Lecture Notes: A Minibinder Against Chloramphenicol Acetyltransferase

A tryptophan near the start of the target chain is the most distinctive residue of this site: a broad aromatic surface, met by both a strand and the helices of the binder. The target is chloramphenicol acetyltransferase from Bacillota, possibly one domain of it, and the binder is a minibinder of 88 residues. Every structure and every binding outcome described here is computed, not measured in a laboratory.

Target sequence: MIGNDVWIGYEAVILAGVTIGDGAIIGTRALVTRDVAPYTIVGGVPARELRLRFPEETIAELLTLKWWDWPIELIQSNIAALQSGDIRRLKAACPHQTHI
Starting binder sequence: SGSSVRLVEDPETGKYYLRVEVDGKTHELHPNNPKGKKRPESIEEMIIEALIQSFLVEAVLPDDPEMARDAKAVTEALREELRALKAQ

Predicted starting complex, target first:
């Protein structure tokens, strides 16, 4: 299963039954033999964790916010915060605090 | 040949993603597709979400110059496709 906000690099191979978590990045020509955790960058043959996109605490907050469910205009307005993992700004923008 | 952006349905899940071909390379972008949505409302919306994804990837790319270059090329291909769709 492939989650939301997943990038699969050129010629990467993902074995059957592997789950790719939301926000994962699969490196070019990586051979993915095991599940990839959310917001994890993997690469190589066999694929290994290269690094997390954000600190573990930030990843947990992003998964709770589920920003991928936001209206597209709100996502576009908050790209810089999403790129940097600015949780304070993202929490302030969260639709649950704005009635529409 | 140039670039292309195509909407593809994953036959296993029924979810849609974009296949971007640029510089002889094929990339698969699974942009924001909230759980439960199997068909986007428009390809334009999917491309906008994919552009957001490509910007996020550019910001956090590992020490992998090939991936960084590919992300920029994909971003440009998506921009061209969006521009073409808005022009008709």
């Amino acid at each position: 299963m492939i989650g939301n906000d997943v990038w699969i690099g050129y010629e990467a191979v993902i074995l059957a039954g592997v789950t790719i978590g939301d926000g994962a990045i699969i490196g070019t020509r990586a051979l993915v033999t095991r599940d990839v955790a959310p917001y994890t960058i993997v690469g190589g043959v066999p694929a290994r964790e290269l690094r997390l996109r954000f600190p573990e605490e930030t990843i947990a907050e992003l998964l709770t916010l589920k920003w991928w469910d936001w209206p597209i205009e709100l996502i576009q307005s908050n790209i810089a915060a999403l790129q940097s993992g600015d949780i304070r700004r993202l929490k302030a923008a969260c639709p649950h605090q704005t009635h529409i | 040949s140039g670039s292309s952006v195509r909407l593809v349905e994953d036959p296993e899940t029924g979810k849609y993603y974009l296949r971007v071909e640029v510089d002889g390379k094929t990339h698969e972008l699974h942009p924001n597709n909230p759980k439960g949505k199997k068909r986007p409302e428009s390809i334009e919306e999917m491309i906008i979400e994919a552009l957001i994804q490509s910007f996020l990837v550019e910001a956090v790319l590992p020490d992998d110059p090939e991936m960084a270059r590919d992300a920029k090329a994909v971003t440009e291909a998506l921009r061209e496709e969006l521009r073409a769709l808005k022009a008709q």

The tryptophan is the target's W7. In the starting model, the binder's L29 (strand 3), V57 (helix 1) and M67, A71 and V74 (helix 2) all rest against it. Strand 3 also runs beside the target's edge strand, with backbone hydrogen bonds to D5, V6 and I8. Helix 1 lies over a second region, where the target offers W67, I72, I75, I79 and L82, with the polar Q83 and the charged R51 and R53 nearby. Each design below changes two binder residues in the parent sequence, which is the best sequence so far. Because the swaps come in pairs, an outcome belongs to the pair unless something separates them.

1. This design makes the swaps H27N, on strand 3, and F55Y, on helix 1. It is predicted to bind better than the parent sequence, so both swaps are kept. The binder's H27 rests on the target's Y10; N27 instead lies against W7, and its side chain hydrogen-bonds to the backbone of Y10. At 55, the ring's packing on the target's I79 is lost, while the binder's own backbone keeps its hydrogen bond to Q83. The new polar contact at 27 may contribute, but the pair doesn't show which swap matters more.

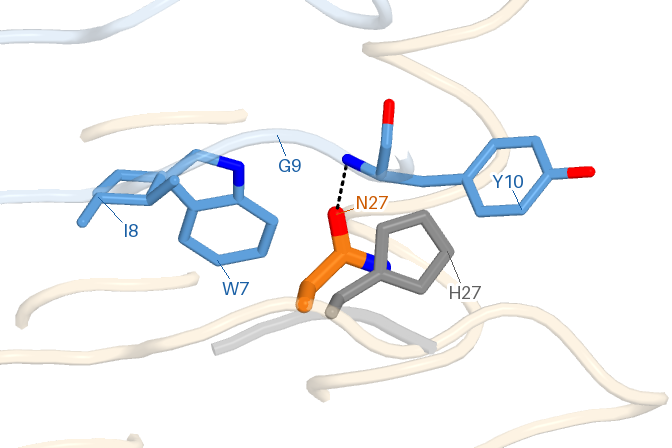
Close-up of the binder swap H27N, with the old side chain in gray, the new one in orange and the target's W7, I8, G9 and Y10 in blue. Here and below, any dashes link polar atoms that lie close in one sampled model; the description keeps to bonds found in a majority of the models.

2. The next swaps are T26Y, on strand 3, and P62Q, in the loop after helix 1. The design is computed to be neutral, about level with the parent sequence, which stays as it was. T26 only grazes the target's G9 and Y10, and Y26 does no more. P62 lies at the fringe of R51, and Q62 has no lasting contact. Both positions probably sit too far out for their side chains to count for much here.

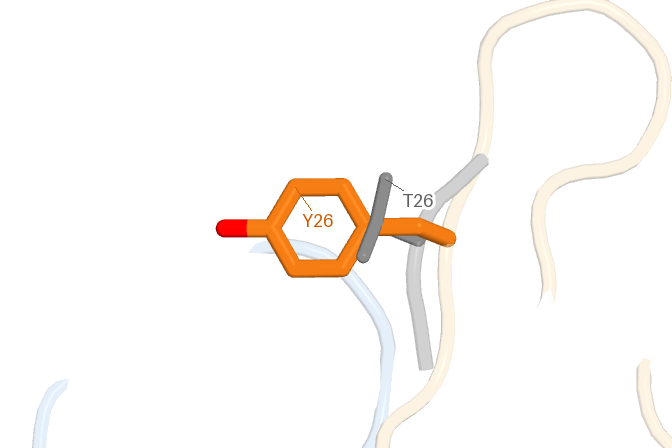
Close-up of the binder swap T26Y, where no target residue is close enough to be drawn.

3. Here the swaps are L29K, on strand 3, and A59V, on helix 1. The design is predicted to destabilize the complex severely, and the parent sequence is unchanged. In the parent, L29 packs against the target's W7 and A59 against Q83. The variant's modelled pose is too uncertain for its new contacts to be read. A plausible reason is that lysine puts a charge where a greasy side chain had met an aromatic one, though A59V could share the blame.

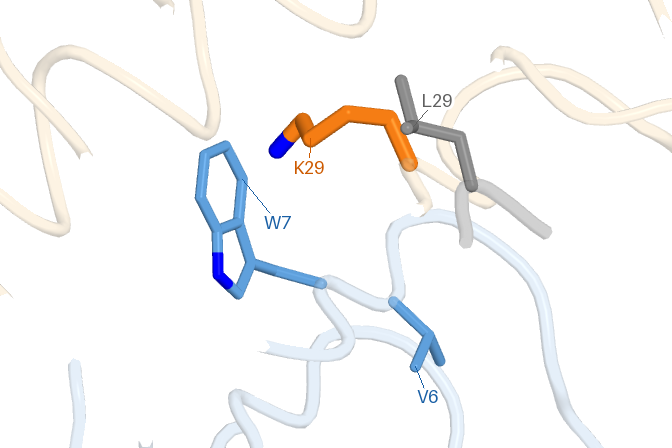
Close-up of the binder swap L29K, with the target's V6 and W7.

4. This design carries N33S, in the loop after strand 3, and L61R, in the loop after helix 1. It is computed to be unfavorable, and neither swap is kept. N33 holds the target's N4 through a backbone hydrogen bond, while L61 sits at the margin of I41 and R51. Again the variant's pose can't be trusted in detail. One likely problem is charge: R61 would bring a positive group towards the target's positive R51.

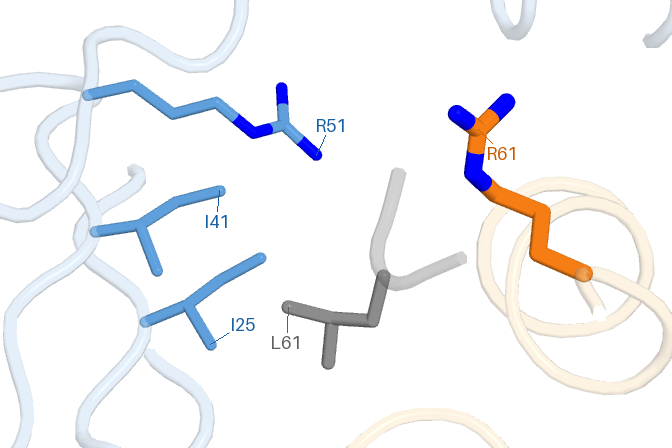
Close-up of the binder swap L61R, laid onto the earlier design's pose, with the target's I25, I41 and R51.

5. Two neighbors on strand 3 change together: K25R and E28Q. The complex is predicted to be more stable than with the parent sequence, and both swaps are carried forward. R25 rests on the target's Y10 just as K25 does. Q28 keeps the backbone pairing with I8 and the packing on it that E28 has. Small shifts appear on helix 1, where I48 gains contact with Q76 and I52 loses I72. The first swap keeps a positive charge and the second removes a negative one, but the contacts themselves don't explain the gain.

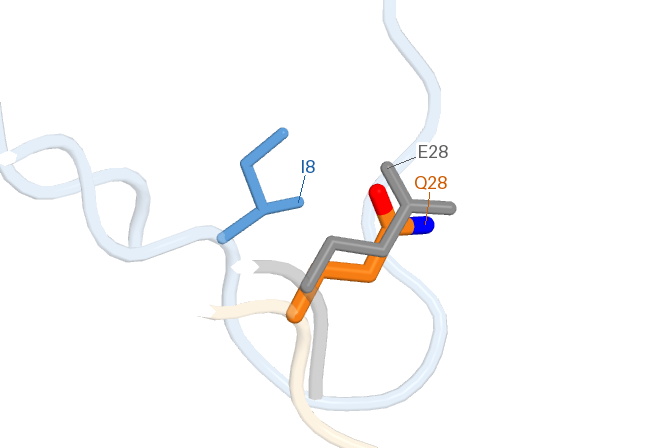
Close-up of the binder swap E28Q, with the target's I8.

6. Adjacent residues on helix 1 are altered by I52A and Q53H. This design is computed to be favorable, and it becomes the parent sequence. I52 packs on the target's I75, Q76 and I79; the smaller A52 lies against W67 and L82 instead. Q53 packs on D5, and its side chain hydrogen-bonds to the backbone of V6. H53 gives up that bond but hydrogen-bonds to D5, both side chain and backbone, and to the side chain of the target's R53, while packing on D5, W7 and I25. Histidine probably helps by being both polar and aromatic, although the contribution of I52A can't be separated out.

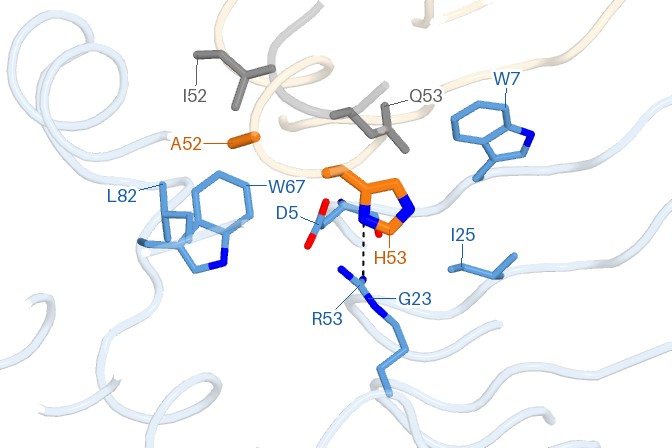
Close-up of the binder swaps Q53H and I52A, with the target's D5, W7, G23, I25, R53, W67 and L82.

7. Farther along helix 1, the swaps are L56F and V60S. The design is predicted to bind much better, a large gain, and both swaps are kept. L56 packs on the target's R53, F54 and Q83. F56 reaches F54, L62, W67 and L82, and its backbone hydrogen-bonds to R53. V60 merely brushes I41, whereas S60 packs on R53 and F54, with a side-chain hydrogen bond to R53 and a backbone one to R51. The binder's H53 also regains a hydrogen bond to the backbone of V6. A likely reason is that a larger aromatic side chain suits the greasy, aromatic patch while a small polar one suits the arginines, but the two effects arrive together.

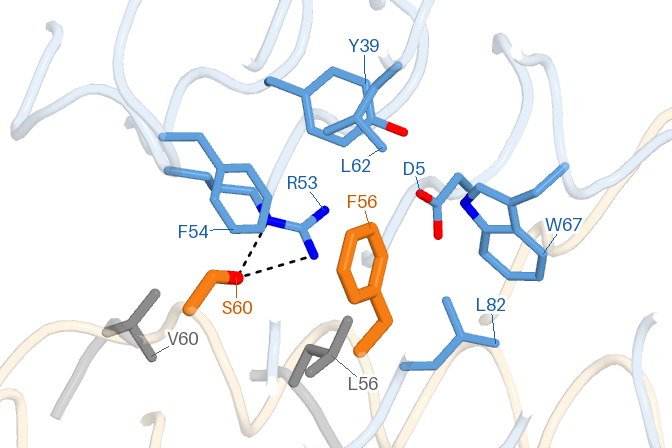
Close-up of the binder swaps L56F and V60S, with the old binder laid onto the new pose and the target's D5, Y39, R53, F54, L62, W67 and L82.

8. This design pairs S60F, at the end of helix 1, with V74L, on helix 2. It is predicted to bind worse, so the parent sequence stands. F60 packs on the target's F54 and G85 but loses the hydrogen bonds that S60 makes to R51 and R53. L74 still packs on W7, as V74 does. Elsewhere, F56 loses its backbone hydrogen bond to R53. The simplest inference is that phenylalanine has no polar group to offer the target's R53.

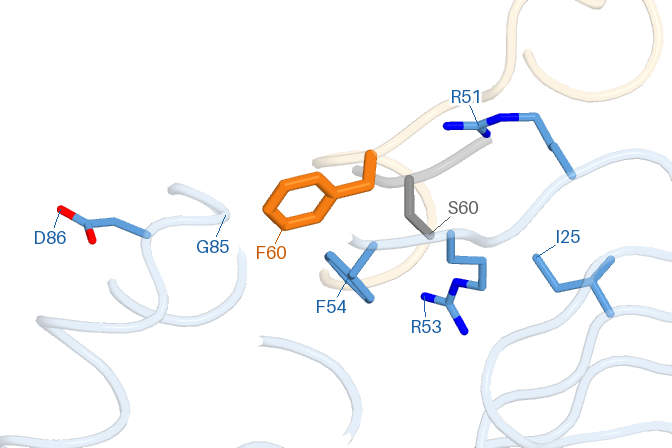
Close-up of the binder swap S60F, with the target's I25, R51, R53, F54, G85 and D86.

9. Two lysines become arginines: K15R, on strand 2, and K86R, on helix 2. The result is computed to be essentially neutral, and the parent sequence remains. K15 lies at the edge of the target's I2, while R15 packs on M1. K86 has no lasting contact, and R86 only skims Q76. Since both swaps preserve the positive charge at the rim of the interface, a small effect is unsurprising.

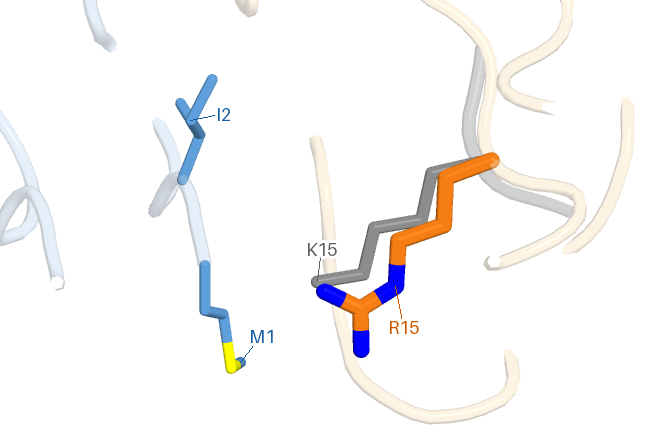
Close-up of the binder swap K15R, with the target's M1 and I2.

10. The swaps are T26V, on strand 3, and V57T, on helix 1. This design is computed to be unfavorable and is not carried forward. Position 26 still only grazes the target's G9, Y10 and E11. V57, by contrast, packs on W7 and I25, and T57 loses both, coming just within reach of Q83. Threonine is more polar than valine, which probably suits this greasy spot less well.

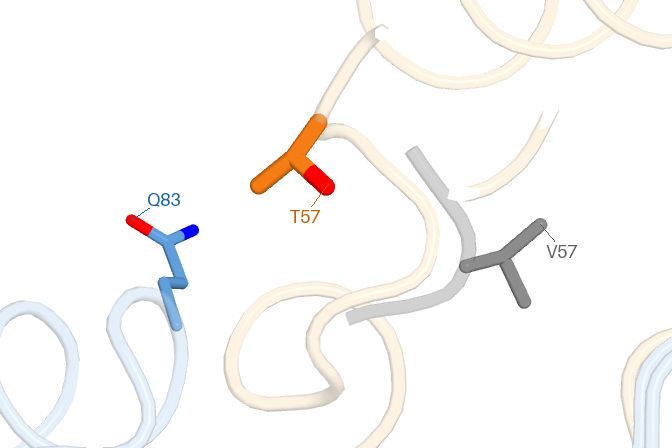
Close-up of the binder swap V57T, with the old binder laid onto the new pose and the target's Q83.

11. K15R on strand 2 appears again, now with E45R on helix 1. The design is predicted to bind about as well as the parent sequence, which is retained. R15 once more packs on the target's M1. E45 packs on I72, and R45 does the same despite its opposite charge. Contact at 45 seems not to depend on the sign of the charge.

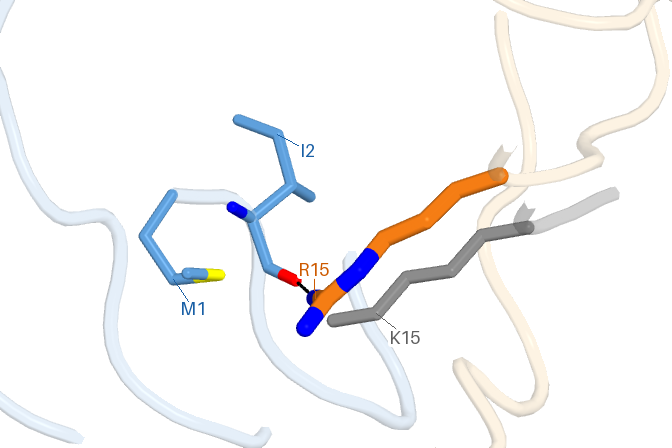
Close-up of the binder swap K15R, with the target's M1 and I2.

12. V57Y, on helix 1, is combined with E66Q, on helix 2. The pair is predicted to destabilize the complex, leaving the parent sequence in place. Y57 still packs on the target's W7 and I25. E66 packs on T28, but Q66 makes no lasting contact. Nearby, H53 loses its hydrogen bond and packing to V6, and E49 loses I72. Tyrosine's extra bulk may be pushing its neighbors out of place, though E66Q may also contribute.

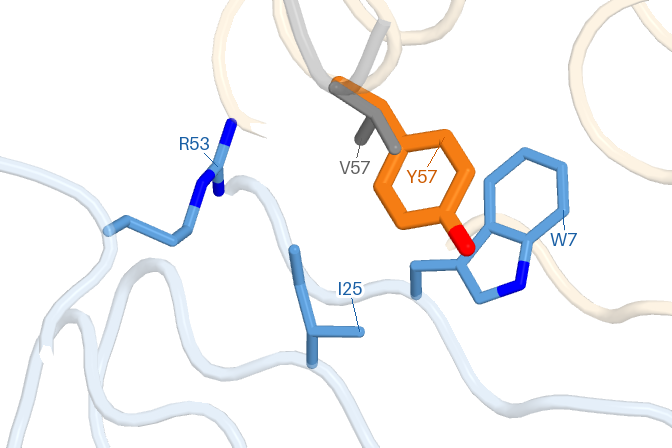
Close-up of the binder swap V57Y, with the target's W7, I25 and R53.

13. On helix 1, this design introduces S54F and F56M. It is predicted to bind worse, and the parent sequence is kept. The binder's F54 packs on the target's W7, which S54 only skirts. M56 still packs on the target's F54, L62, W67 and L82, but the backbone hydrogen bond to R53 disappears, and H53 again loses V6. Methionine fills similar space without an aromatic ring, which may matter beside F54 and W67. The added bulk at 54 is an equally open explanation.

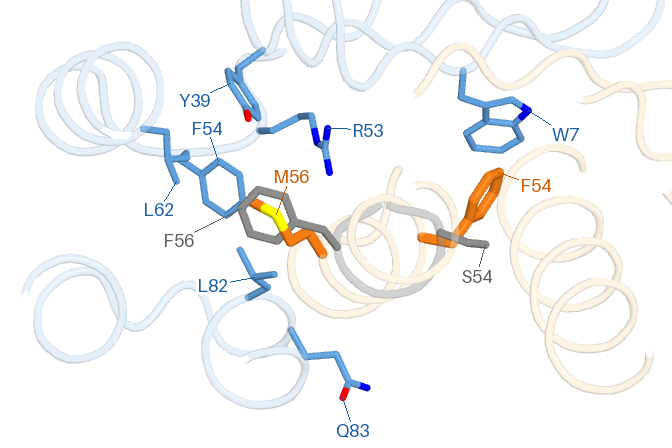
Close-up of the binder swaps F56M and S54F, with the target's W7, Y39, R53, F54, L62, L82 and Q83.

14. The swaps are R25F, on strand 3, and Y55T, on helix 1. The design is computed to be unfavorable, so neither is adopted. F25 still packs on the target's Y10, as R25 does. Y55 packs on I79 and Q83, while T55 keeps only Q83. The smaller threonine probably leaves I79 less well covered, but the loss of positive charge at 25 can't be ruled out.

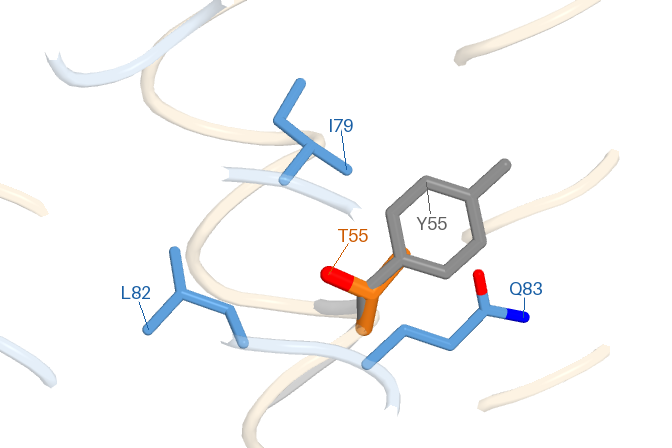
Close-up of the binder swap Y55T, with the target's I79, L82 and Q83.

15. Strand 3 takes both swaps here, N27K and L29H. Binding is predicted to be worse than with the parent sequence, which is unchanged. K27 packs on the target's W7, I8 and Y10, and its side-chain hydrogen bond moves from the backbone of Y10 to that of I8. H29 loses the packing on W7 that L29 provides. Q28 also gives up its backbone pairing with I8, and H30 its pairing with D5. Histidine is more polar than leucine and probably a poorer match for W7 at this position, although N27K may disturb the strand too.

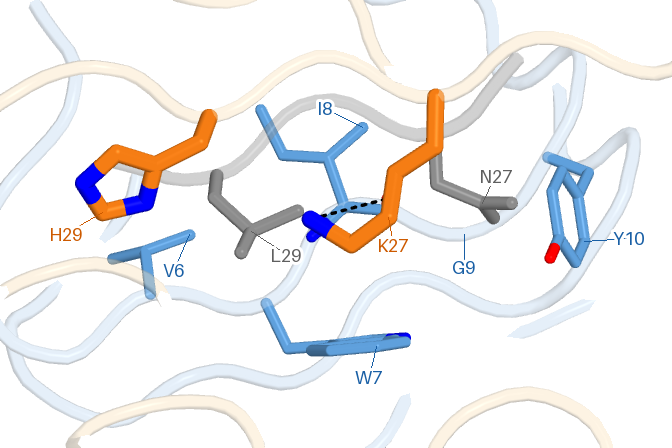
Close-up of the binder swaps N27K and L29H, with the target's V6, W7, I8, G9 and Y10.

16. A52I, on helix 1, is joined by L61V, in the loop that follows it. The design is predicted to be far less stable than the parent sequence, and it is set aside. I52 keeps contact with the target's W67 and adds I75 and I79. L61 packs on I25, but V61 only nears R51. At a distance, P31 loses its backbone pairing with D5, and H53 loses V6. More packing at 52 therefore doesn't bring better predicted binding; the larger side chain may strain the surrounding fit.

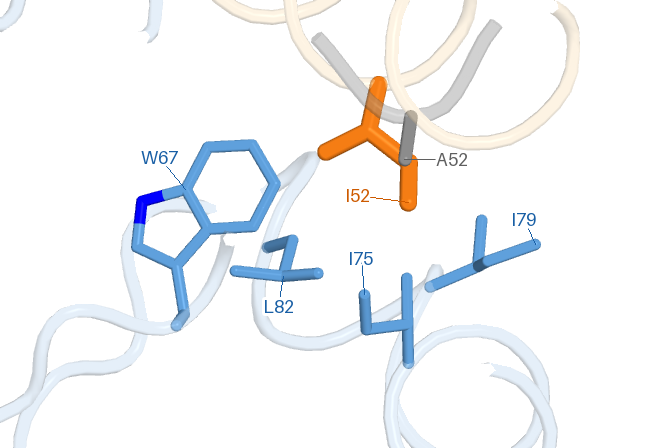
Close-up of the binder swap A52I, with the target's W67, I75, I79 and L82.

17. The swaps are H53N, on helix 1, and A71G, on helix 2. This design is predicted to bind worse, and the parent sequence is not replaced. H53 packs on the target's D5, V6 and W7, with side-chain hydrogen bonds to D5 and to the backbone of V6. N53 keeps the bond to D5 but loses V6 and W7, packing on D5 and W67. Position 71 stays at the edge of W7 either way. Asparagine is smaller and has no ring, a likely reason for the weaker grip on W7.

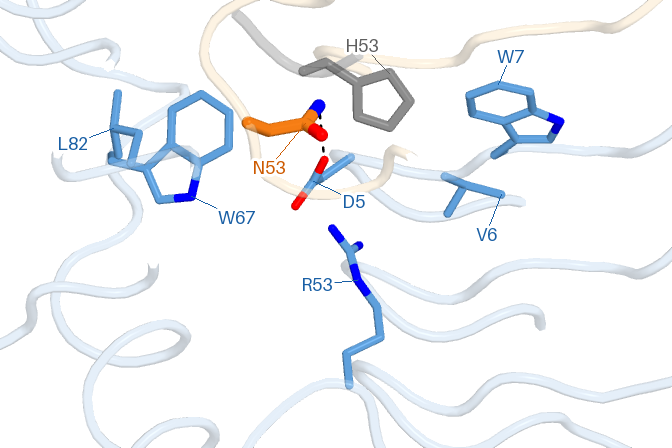
Close-up of the binder swap H53N, with the target's D5, V6, W7, R53, W67 and L82.

The best design overall is the one reached with L56F and V60S. Relative to the start it carries K25R, H27N, E28Q, I52A, Q53H, F55Y, L56F and V60S, and it is predicted to bind far better.

Final binder sequence: SGSSVRLVEDPETGKYYLRVEVDGRTNQLHPNNPKGKKRPESIEEMIIEALAHSYFVEASLPDDPEMARDAKAVTEALREELRALKAQ

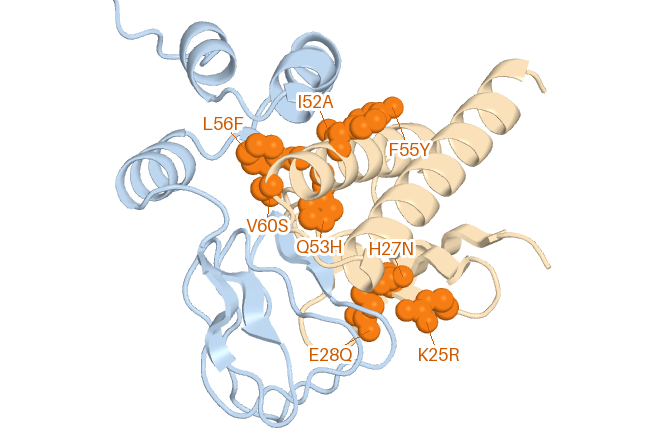
The whole final complex, with the target in pale blue, the binder in pale orange and the side chains that differ from the start shown as orange spheres.

What does this target want from a binder? The predictions favor a strand that pairs with the target's D5, V6 and I8 and places a greasy side chain on W7. Leucine at 29 fills that role, and both designs that put lysine or histidine there fare worse, though each has a second swap. At 27, asparagine, with its side-chain bond to the backbone of Y10, is in the best design.

On helix 1, position 57 favors a greasy side chain of moderate size: the designs with polar threonine or bulky tyrosine both lose ground. Position 53 favors histidine, which can hydrogen-bond and pack beside D5, V6 and W7; the designs with glutamine or asparagine there are predicted to be weaker. Position 56 favors phenylalanine against F54, L62, W67 and L82, ahead of leucine or methionine. Position 60 favors small, polar serine near R51 and R53, ahead of valine or phenylalanine. Position 52 favors small alanine, even though isoleucine touches more of the target.

The predictions advise against charge or extra polarity facing W7, added positive charge near R51, and bulk where helix 1 already fits closely. The rim is more forgiving: arginine at 15 or 45 changes little. All of these lessons come from paired swaps, so the share owed to any single residue remains uncertain.